# Fitting a nanobody to an acidic sheet on a PepSY domain

How does a binder grip a surface crowded with carboxylates? Such groups are comfortable in water, and covering them is costly unless charges or hydrogen bonds replace the solvent. This site, on a PepSY domain-containing protein from Neisseria, mixed acidic β-strands with a few valines, some basic residues and exposed backbone.

The target sequence was: MKKLFAAATAALTLFAFTAPASAAQYITSKQAVAAAKAKVKGRVTDVDFDRDSRRPHYDVDIVSRGKKHELKVDARTGKVYSNRIDYDD

The starting nanobody (VHH) was: QVQLVESGGGVVQPGRSLRLSCAASGFALEYAAMGWYRQAPGKQRELVASINISEGTINYADSVKGRFTISRDNSKNTMYLQMNSLKPEDTAVYYCAKLRIRSGRPIIYWGQGTQVTVSS

The predicted pose of the binder on its target:
């Protein structure tokens, strides 16, 4: 796989968005997982795509050291903008 | 929004096979805990088979072990149930389910179901 799409995100913004595939508008679930795992090291237990919210995003759940982290990853930019710890009973 | 659409049900004679499909959208099946459930008329819905990808585990109800096989194709975001050696007691509506634990609470997303009828 070419590193170009991971390292050259800024270069691709000029032309990325005439493609019919949803990948041209949104990052993939694999990219969202990579962004989430860069923030929280652990086991991924769910990846939901919330396309229809005001801010399209991926909800990525990661279990780390017995705690579940609920991360939100912006579906257009790949920026992790929320990291909540879900304390279970 | 999580959506699950089952297909592949039908009417078959005992001893025959069916393959059920569950097309998933709104989440990455690759990471999800998934299952097949069934509900016969007048009975409670029961787990038939489950697959938890993140833990690498597959479980079957005793009544279907050796006859049913759960599998998936991540490239199509689709889960399958291969049902061999079907018996009349396998007659039920079969449901695809996605399971998520949040704040200690299970959240279950259900499909609409597909009818399987095994009759002579």
């Amino acid at each position: 796989m070419k590193k170009l799409f991971a390292a050259a995100t800024a270069a691709l913004t000029l032309f990325a968005f005439t493609a019919p595939a949803s990948a041209a508008q949104y990052i993939t679930s694999k990219q969202a997982v990579a962004a989430a795992k860069a923030k929280v090291k652990g086991r991924v237990t769910d990846v939901d795509f919330d396309r229809d919210s005001r801010r399209p995003h991926y909800d990525v759940d990661i279990v780390s050291r017995g705690k579940k982290h609920e991360l939100k990853v912006d579906a257009r930019t790949g920026k992790v903008y929320s990291n909540r710890i879900d304390y279970d009973d | 929004q999580v959506q699950l659409v089952e297909s592949g049900g039908g009417v078959v004679q005992p001893g025959r096979s069916l393959r059920l499909s569950c097309a998933a959208s709104g989440f990455a099946l690759e990471y999800a805990a998934m299952g097949w459930y069934r509900q016969a008329p007048g009975k409670q819905r029961e787990l038939v088979a489950s697959i938890n990808i993140s833990e690498g585990t597959i479980n079957y109800a005793d009544s279907v072990k050796g006859r049913f096989t759960i599998s998936r194709d991540n490239s199509k975001n689709t889960m399958y149930l291969q049902m061999n050696s079907l018996k009349p007691e396998d007659t039920a509506v079969y449901y695809c389910a996605k399971l998520r634990i949040r704040s200690g609470r299970p959240i279950i997303y259900w499909g609409q179901g597909t009818q399987v009828t095994v009759s002579s």

All complexes here were modelled, and all binding outcomes were predicted from those models rather than measured. Residues are numbered sequentially along each chain, without an antibody numbering scheme.

At the start, the binder's CDR1 lay along the target strand bearing V47 and F49, CDR2 met target R43, and CDR3 faced target D46, D48, D61 and E70. Each round edited the current lead, initially this starting design, and was judged against it.

## Round 1: A32G/A33I

The CDR1 pair A32G/A33I was predicted to bind worse and was dropped. Binder A32 had only grazed target D46, and binder A33 had no consistent partner. The variant could not be placed reliably on the target. Glycine may have loosened the loop, but such sparse contacts did not explain the loss, and the edits were not separated.

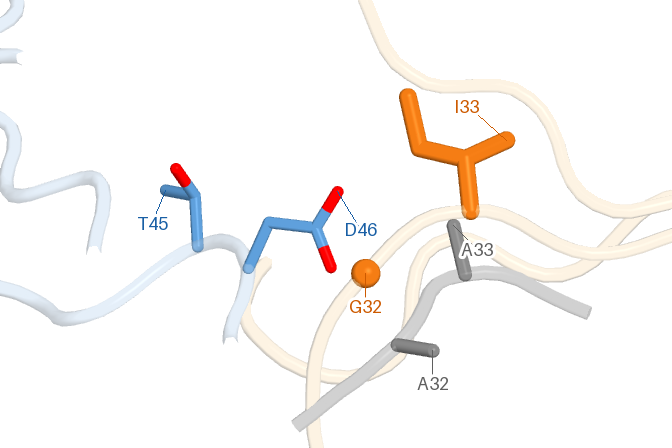
A32G/A33I is shown near target T45 and D46, with old side chains gray, new ones orange and target residues blue. Each close-up shows one of several predicted models, with close polar atoms joined by dashes; the discussion ignores those that don't recur across predictions.

## Round 2: S54A

S54A, in CDR2, left predicted binding about the same. Serine had rested against target R43; alanine kept that contact, made a backbone hydrogen bond to it and also touched target T45. The hydroxyl appeared dispensable here, but the current lead kept its serine.

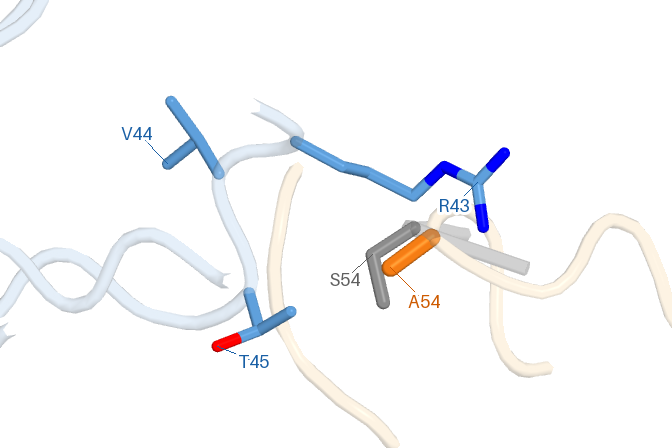
S54A is shown with target R43, V44 and T45, the old binder laid onto the new pose.

## Round 3: Y31R/S103H

With Y31R in CDR1 and S103H in CDR3, the nanobody was expected to be a far weaker binder. The tyrosine had covered target V33, V44 and V47, while the serine had hydrogen-bonded to target D86. No dependable pose emerged. A charge among valines was a plausible cost, although the histidine could also have contributed. Neither edit was kept.

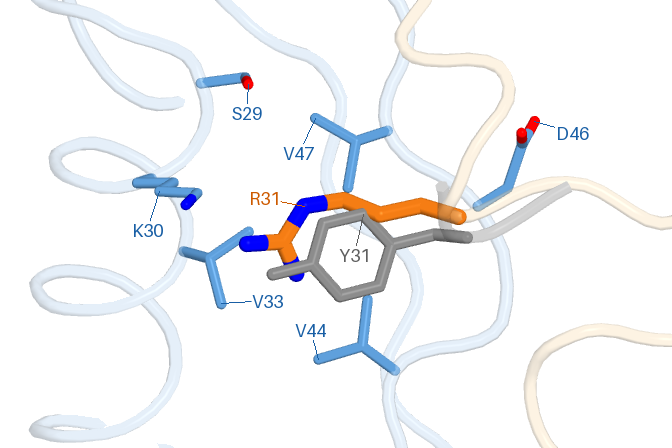
Y31R is shown near target V33, V44 and V47, the variant laid onto the earlier pose.

## Round 4: Y31I/R102W

Y31I/R102W, spanning CDR1 and CDR3, was predicted to bind worse and was set aside. Isoleucine met target T45, D46 and V47, missing the tyrosine's partners V33 and V44. Tryptophan spread across target K68, E70 and R84 through D86, but gave up arginine's salt bridge to E70.

Binder R100 also exchanged its bridges to target D46 and D48 for one to E70. The new packing apparently did not repay these disruptions, though neither edit could be blamed alone.

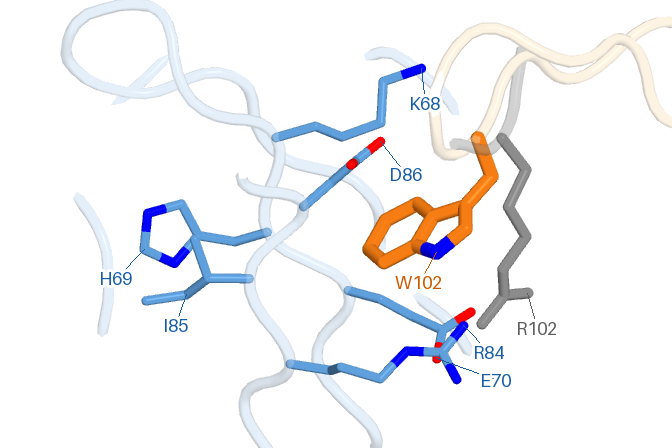
R102W is shown among target K68, E70, R84, I85 and D86.

## Round 5: G104L

The CDR3 edit G104L made no appreciable difference to predicted binding. Glycine had just brushed target D88, whereas leucine lay against target Y87. Meanwhile, binder R102 came close to the like charge of target K72, perhaps offsetting the added packing. Glycine stayed.

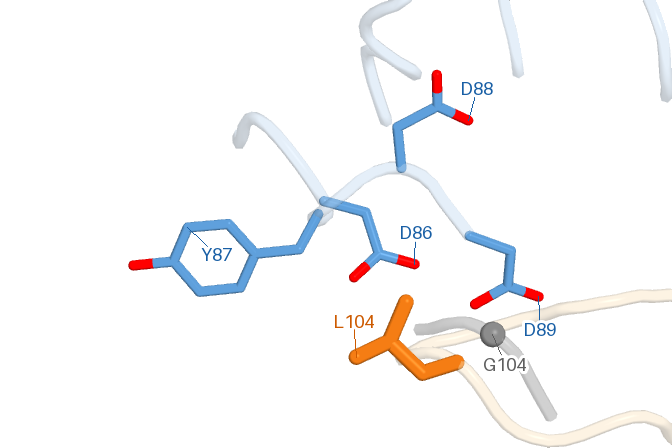
G104L is shown beside target D86, Y87, D88 and D89.

## Round 6: G104Q/Y109R

A weaker binder was expected from G104Q/Y109R, both in CDR3, so the current lead stood. Binder G104 had scarcely reached the target, Y109 had no stable contact, and the variant's placement was uncertain. The contacts offered no explanation, and the earlier tolerance of leucine did not prove glutamine harmless.

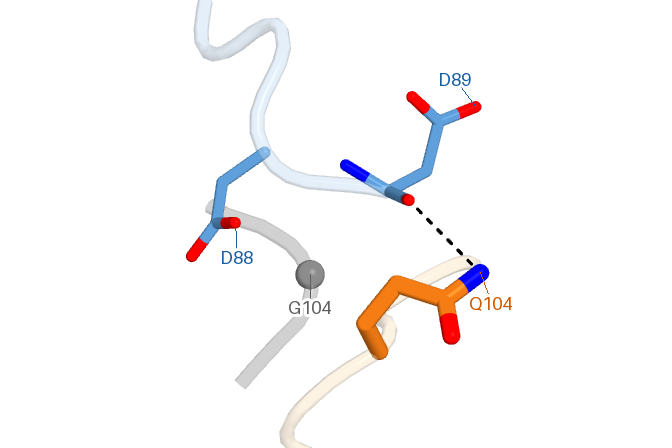
G104Q is shown near target D88 and D89.

## Round 7: S54L

S54L was predicted to bind far worse and was discarded. The small CDR2 serine had sat against target R43, and with leucine the complex had no convincing arrangement. Since alanine had been tolerated, excess bulk seemed a likelier cause than the missing hydroxyl.

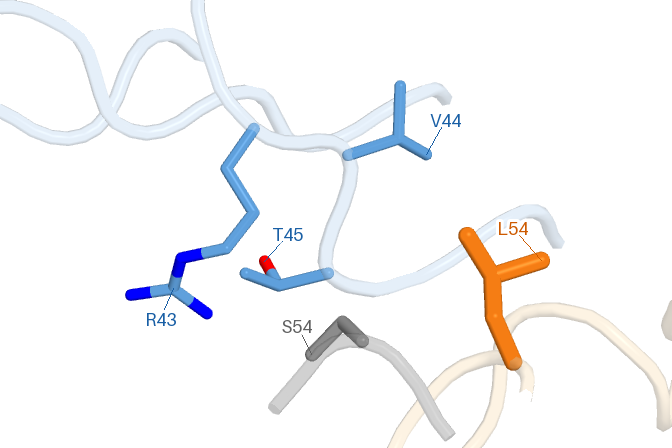
S54L is shown with target R43, V44 and T45, the variant superimposed on the earlier pose.

## Round 8: F27K/S103R

Combining F27K in CDR1 with S103R in CDR3 gave a design expected to bind more weakly. The phenylalanine had leaned on target D48, and the serine had hydrogen-bonded to target D86. Both edits put positive charge near a carboxylate, yet no reliable pose resulted, suggesting that opposite charge alone was insufficient. Neither went forward.

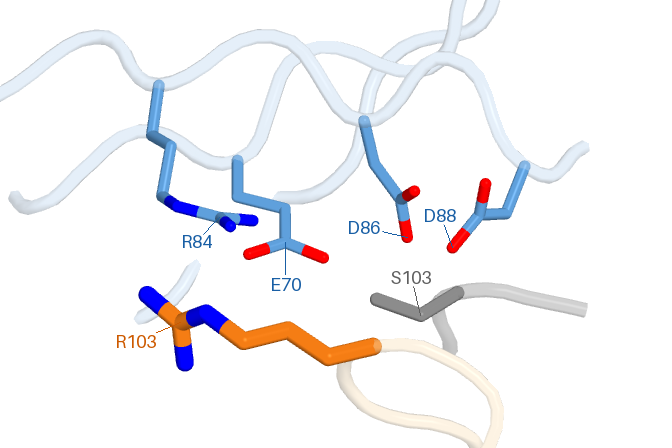
S103R is shown with target E70, R84, D86 and D88.

## Round 9: A28K

The prediction for A28K was much worse binding, and the edit was rejected. This CDR1 alanine had both touched target V47 and paired with its backbone. The lysine variant could not be positioned with confidence. A long, charged side chain probably suited this close, nonpolar contact poorly.

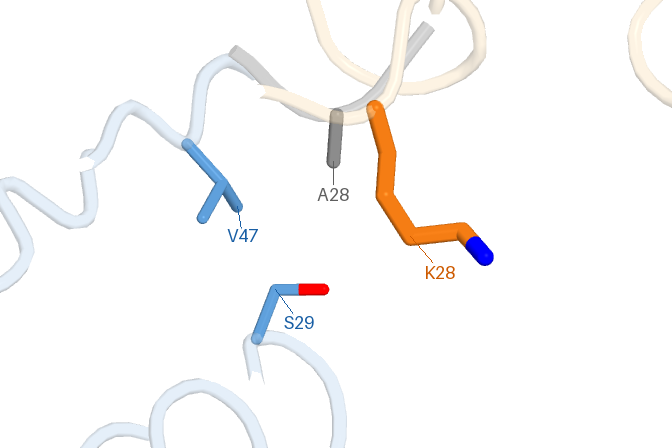
A28K is shown beside target S29 and V47.

## Round 10: R100S

R100S, in CDR3, was expected to be a weaker binder. The arginine had lain against target D46 and formed salt bridges with D46, D48 and D61. The variant's pose was unresolved, but a short, neutral serine could not supply those bridges, which likely explained the loss. Arginine was retained.

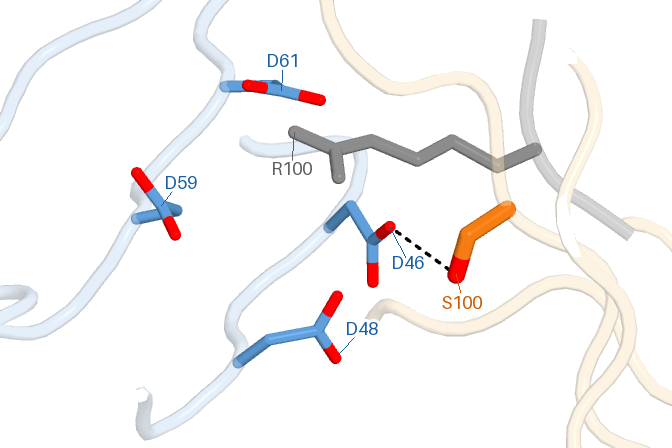
R100S is shown with target D46, D48, D59 and D61.

## Round 11: F27V

With F27V, the nanobody was predicted to bind worse, leaving the current lead unchanged. The CDR1 ring had rested on target D48, and valine yielded no trustworthy pose. Valine is hydrophobic too, so the ring's reach or flat face may have been what mattered.

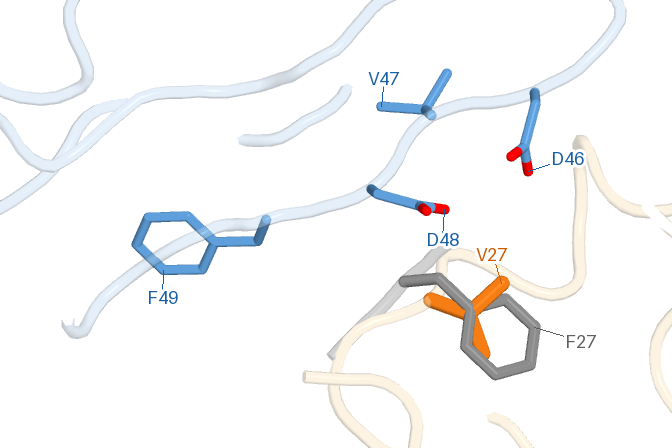
F27V is shown along target D46 through F49, the variant laid onto the earlier pose.

## Round 12: F27I

F27I was expected to be a much weaker binder and was not adopted. No clear arrangement replaced the ring's contact with target D48. Isoleucine offers more nonpolar surface than valine, yet fared no better, suggesting that a β-branched shape was a poor substitute for an aromatic ring here.

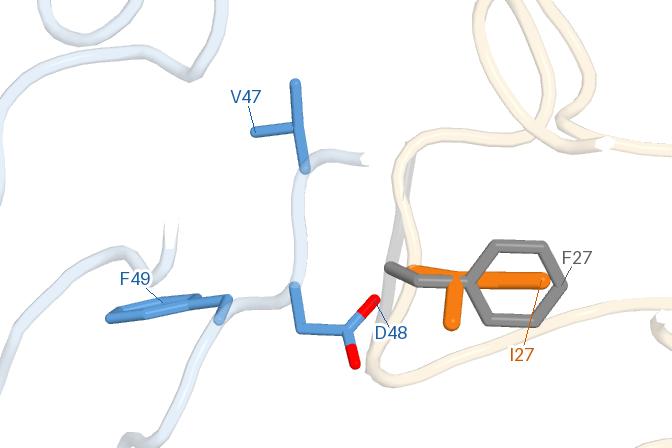
F27I is shown with target V47, D48 and F49, the variant overlaid on the earlier pose.

## Round 13: S54I

Far worse binding was predicted for S54I, and serine remained. Where serine had fitted against target R43, isoleucine left the complex without a credible pose. Together with alanine and leucine, this pointed to a size limit at this CDR2 position.

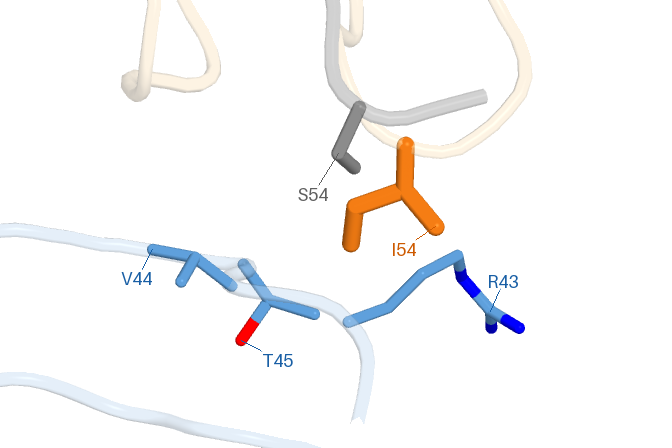
S54I is shown next to target R43, V44 and T45.

## Round 14: A28V

A28V was predicted to bind better and became the current lead. Like alanine, valine paired with the backbone of target V47 and nestled against that residue. Elsewhere, binder E55 lost its salt bridge to target R43. No new partner explained the gain, but a compact hydrophobic group may have filled this CDR1 space more snugly, without lysine's length or charge.

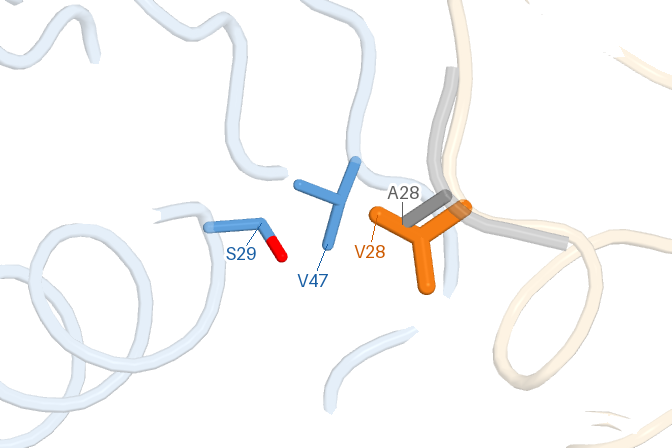
A28V is shown beside target S29 and V47.

## Round 15: R100Y/R102I

The CDR3 pair R100Y/R102I was expected to be a far weaker binder than the current lead and was dropped. Binder R100 had bridged to target D46, D48 and D61, and binder R102 to target D61 and E70. The variant had no well-defined placement. Removing both positive charges probably left the acidic patch uncompensated, though each edit's share was unknown.

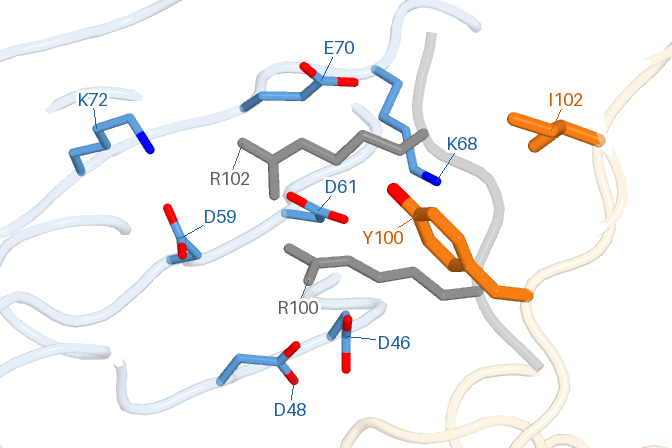
R100Y/R102I is shown with target D46, D48, D61 and E70, the variant laid onto the earlier pose.

## Round 16: G26M

Better binding was predicted for G26M, which joined A28V in the current lead. Methionine preserved this CDR1 position's backbone hydrogen bond with target F49 and added packing against target R51. Arginine's long side chain offers nonpolar surface, and that contact plausibly outweighed binder Y31 losing touch with target V33.

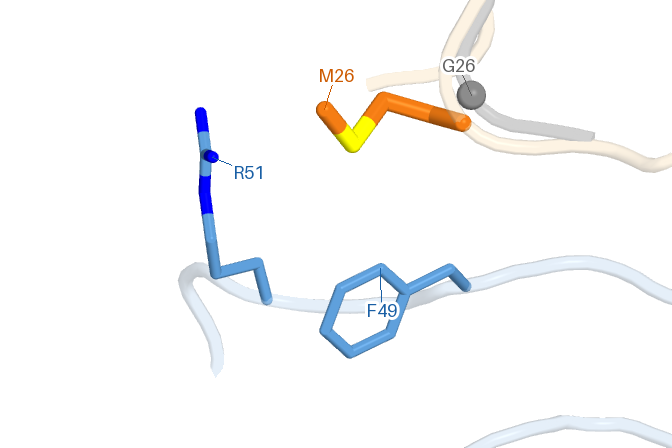
G26M is shown with target F49 and R51.

## Round 17: A33I/I53F

A33I in CDR1 with I53F in CDR2 was expected to make a stronger binder, and both were kept. Neither position touched the target consistently, before or after. Elsewhere, binder S54 gained a hydrogen bond to the backbone of target V44, binder E55 settled against target R43, and binder R102 against target D59. Binder R100 lost its bridges to target D46 and D61.

The effect may have been indirect, through loop shape, and neither edit could be credited alone. A33I had also appeared in round 1, with a different partner and background.

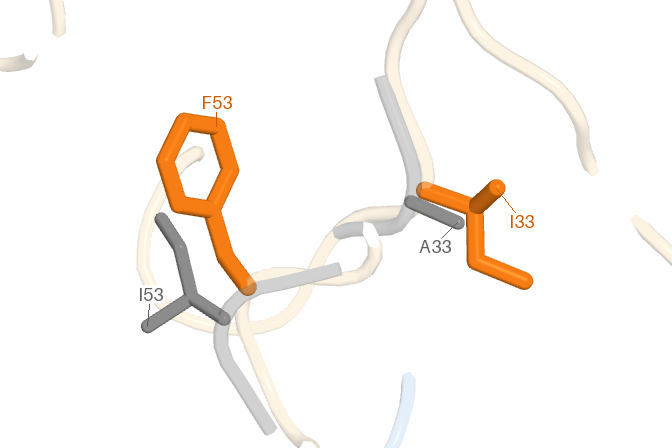
A33I/I53F is shown with no target residue close enough to be drawn.

## G26M/A28V/A33I/I53F: what this target wants

The best design overall carried G26M/A28V/A33I/I53F. It was predicted to bind far better than the start, with a confidently modelled interface.

Its sequence was: QVQLVESGGGVVQPGRSLRLSCAASMFVLEYAIMGWYRQAPGKQRELVASINFSEGTINYADSVKGRFTISRDNSKNTMYLQMNSLKPEDTAVYYCAKLRIRSGRPIIYWGQGTQVTVSS

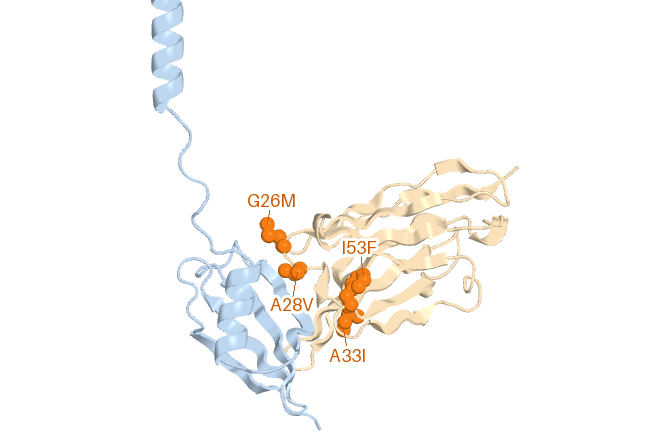
The whole final complex is shown with the target pale blue, the binder pale orange and side chains that differ from the start as orange spheres.

In CDR1, the predictions favored backbone pairing from binder positions 26 and 28 to target F49 and V47, supported by nonpolar side chains: methionine at 26 and compact valine at 28. They also favored keeping aromatic F27 over target D48 and Y31 against target V44, T45 and V47, although position 31 was only edited in pairs.

In CDR3, they favored positive charge facing the carboxylates. In the final model, binder K98, R100 and R102 together bridged to target D46, D48, D59, D61 and E70, while binder I101, S103 and G104 added hydrogen bonds. In CDR2, they favored a small residue at 54, beside binder E55 and its salt bridge to target R43. Binder I33 and F53 were favored as a pair, without steady target contact.

The predictions argued against bulky aliphatic residues at binder position 54, lysine at 28, replacing the ring at 27 and stripping arginines from the acidic patch. Extra positive charge did not substitute for fit, even on a surface this acidic.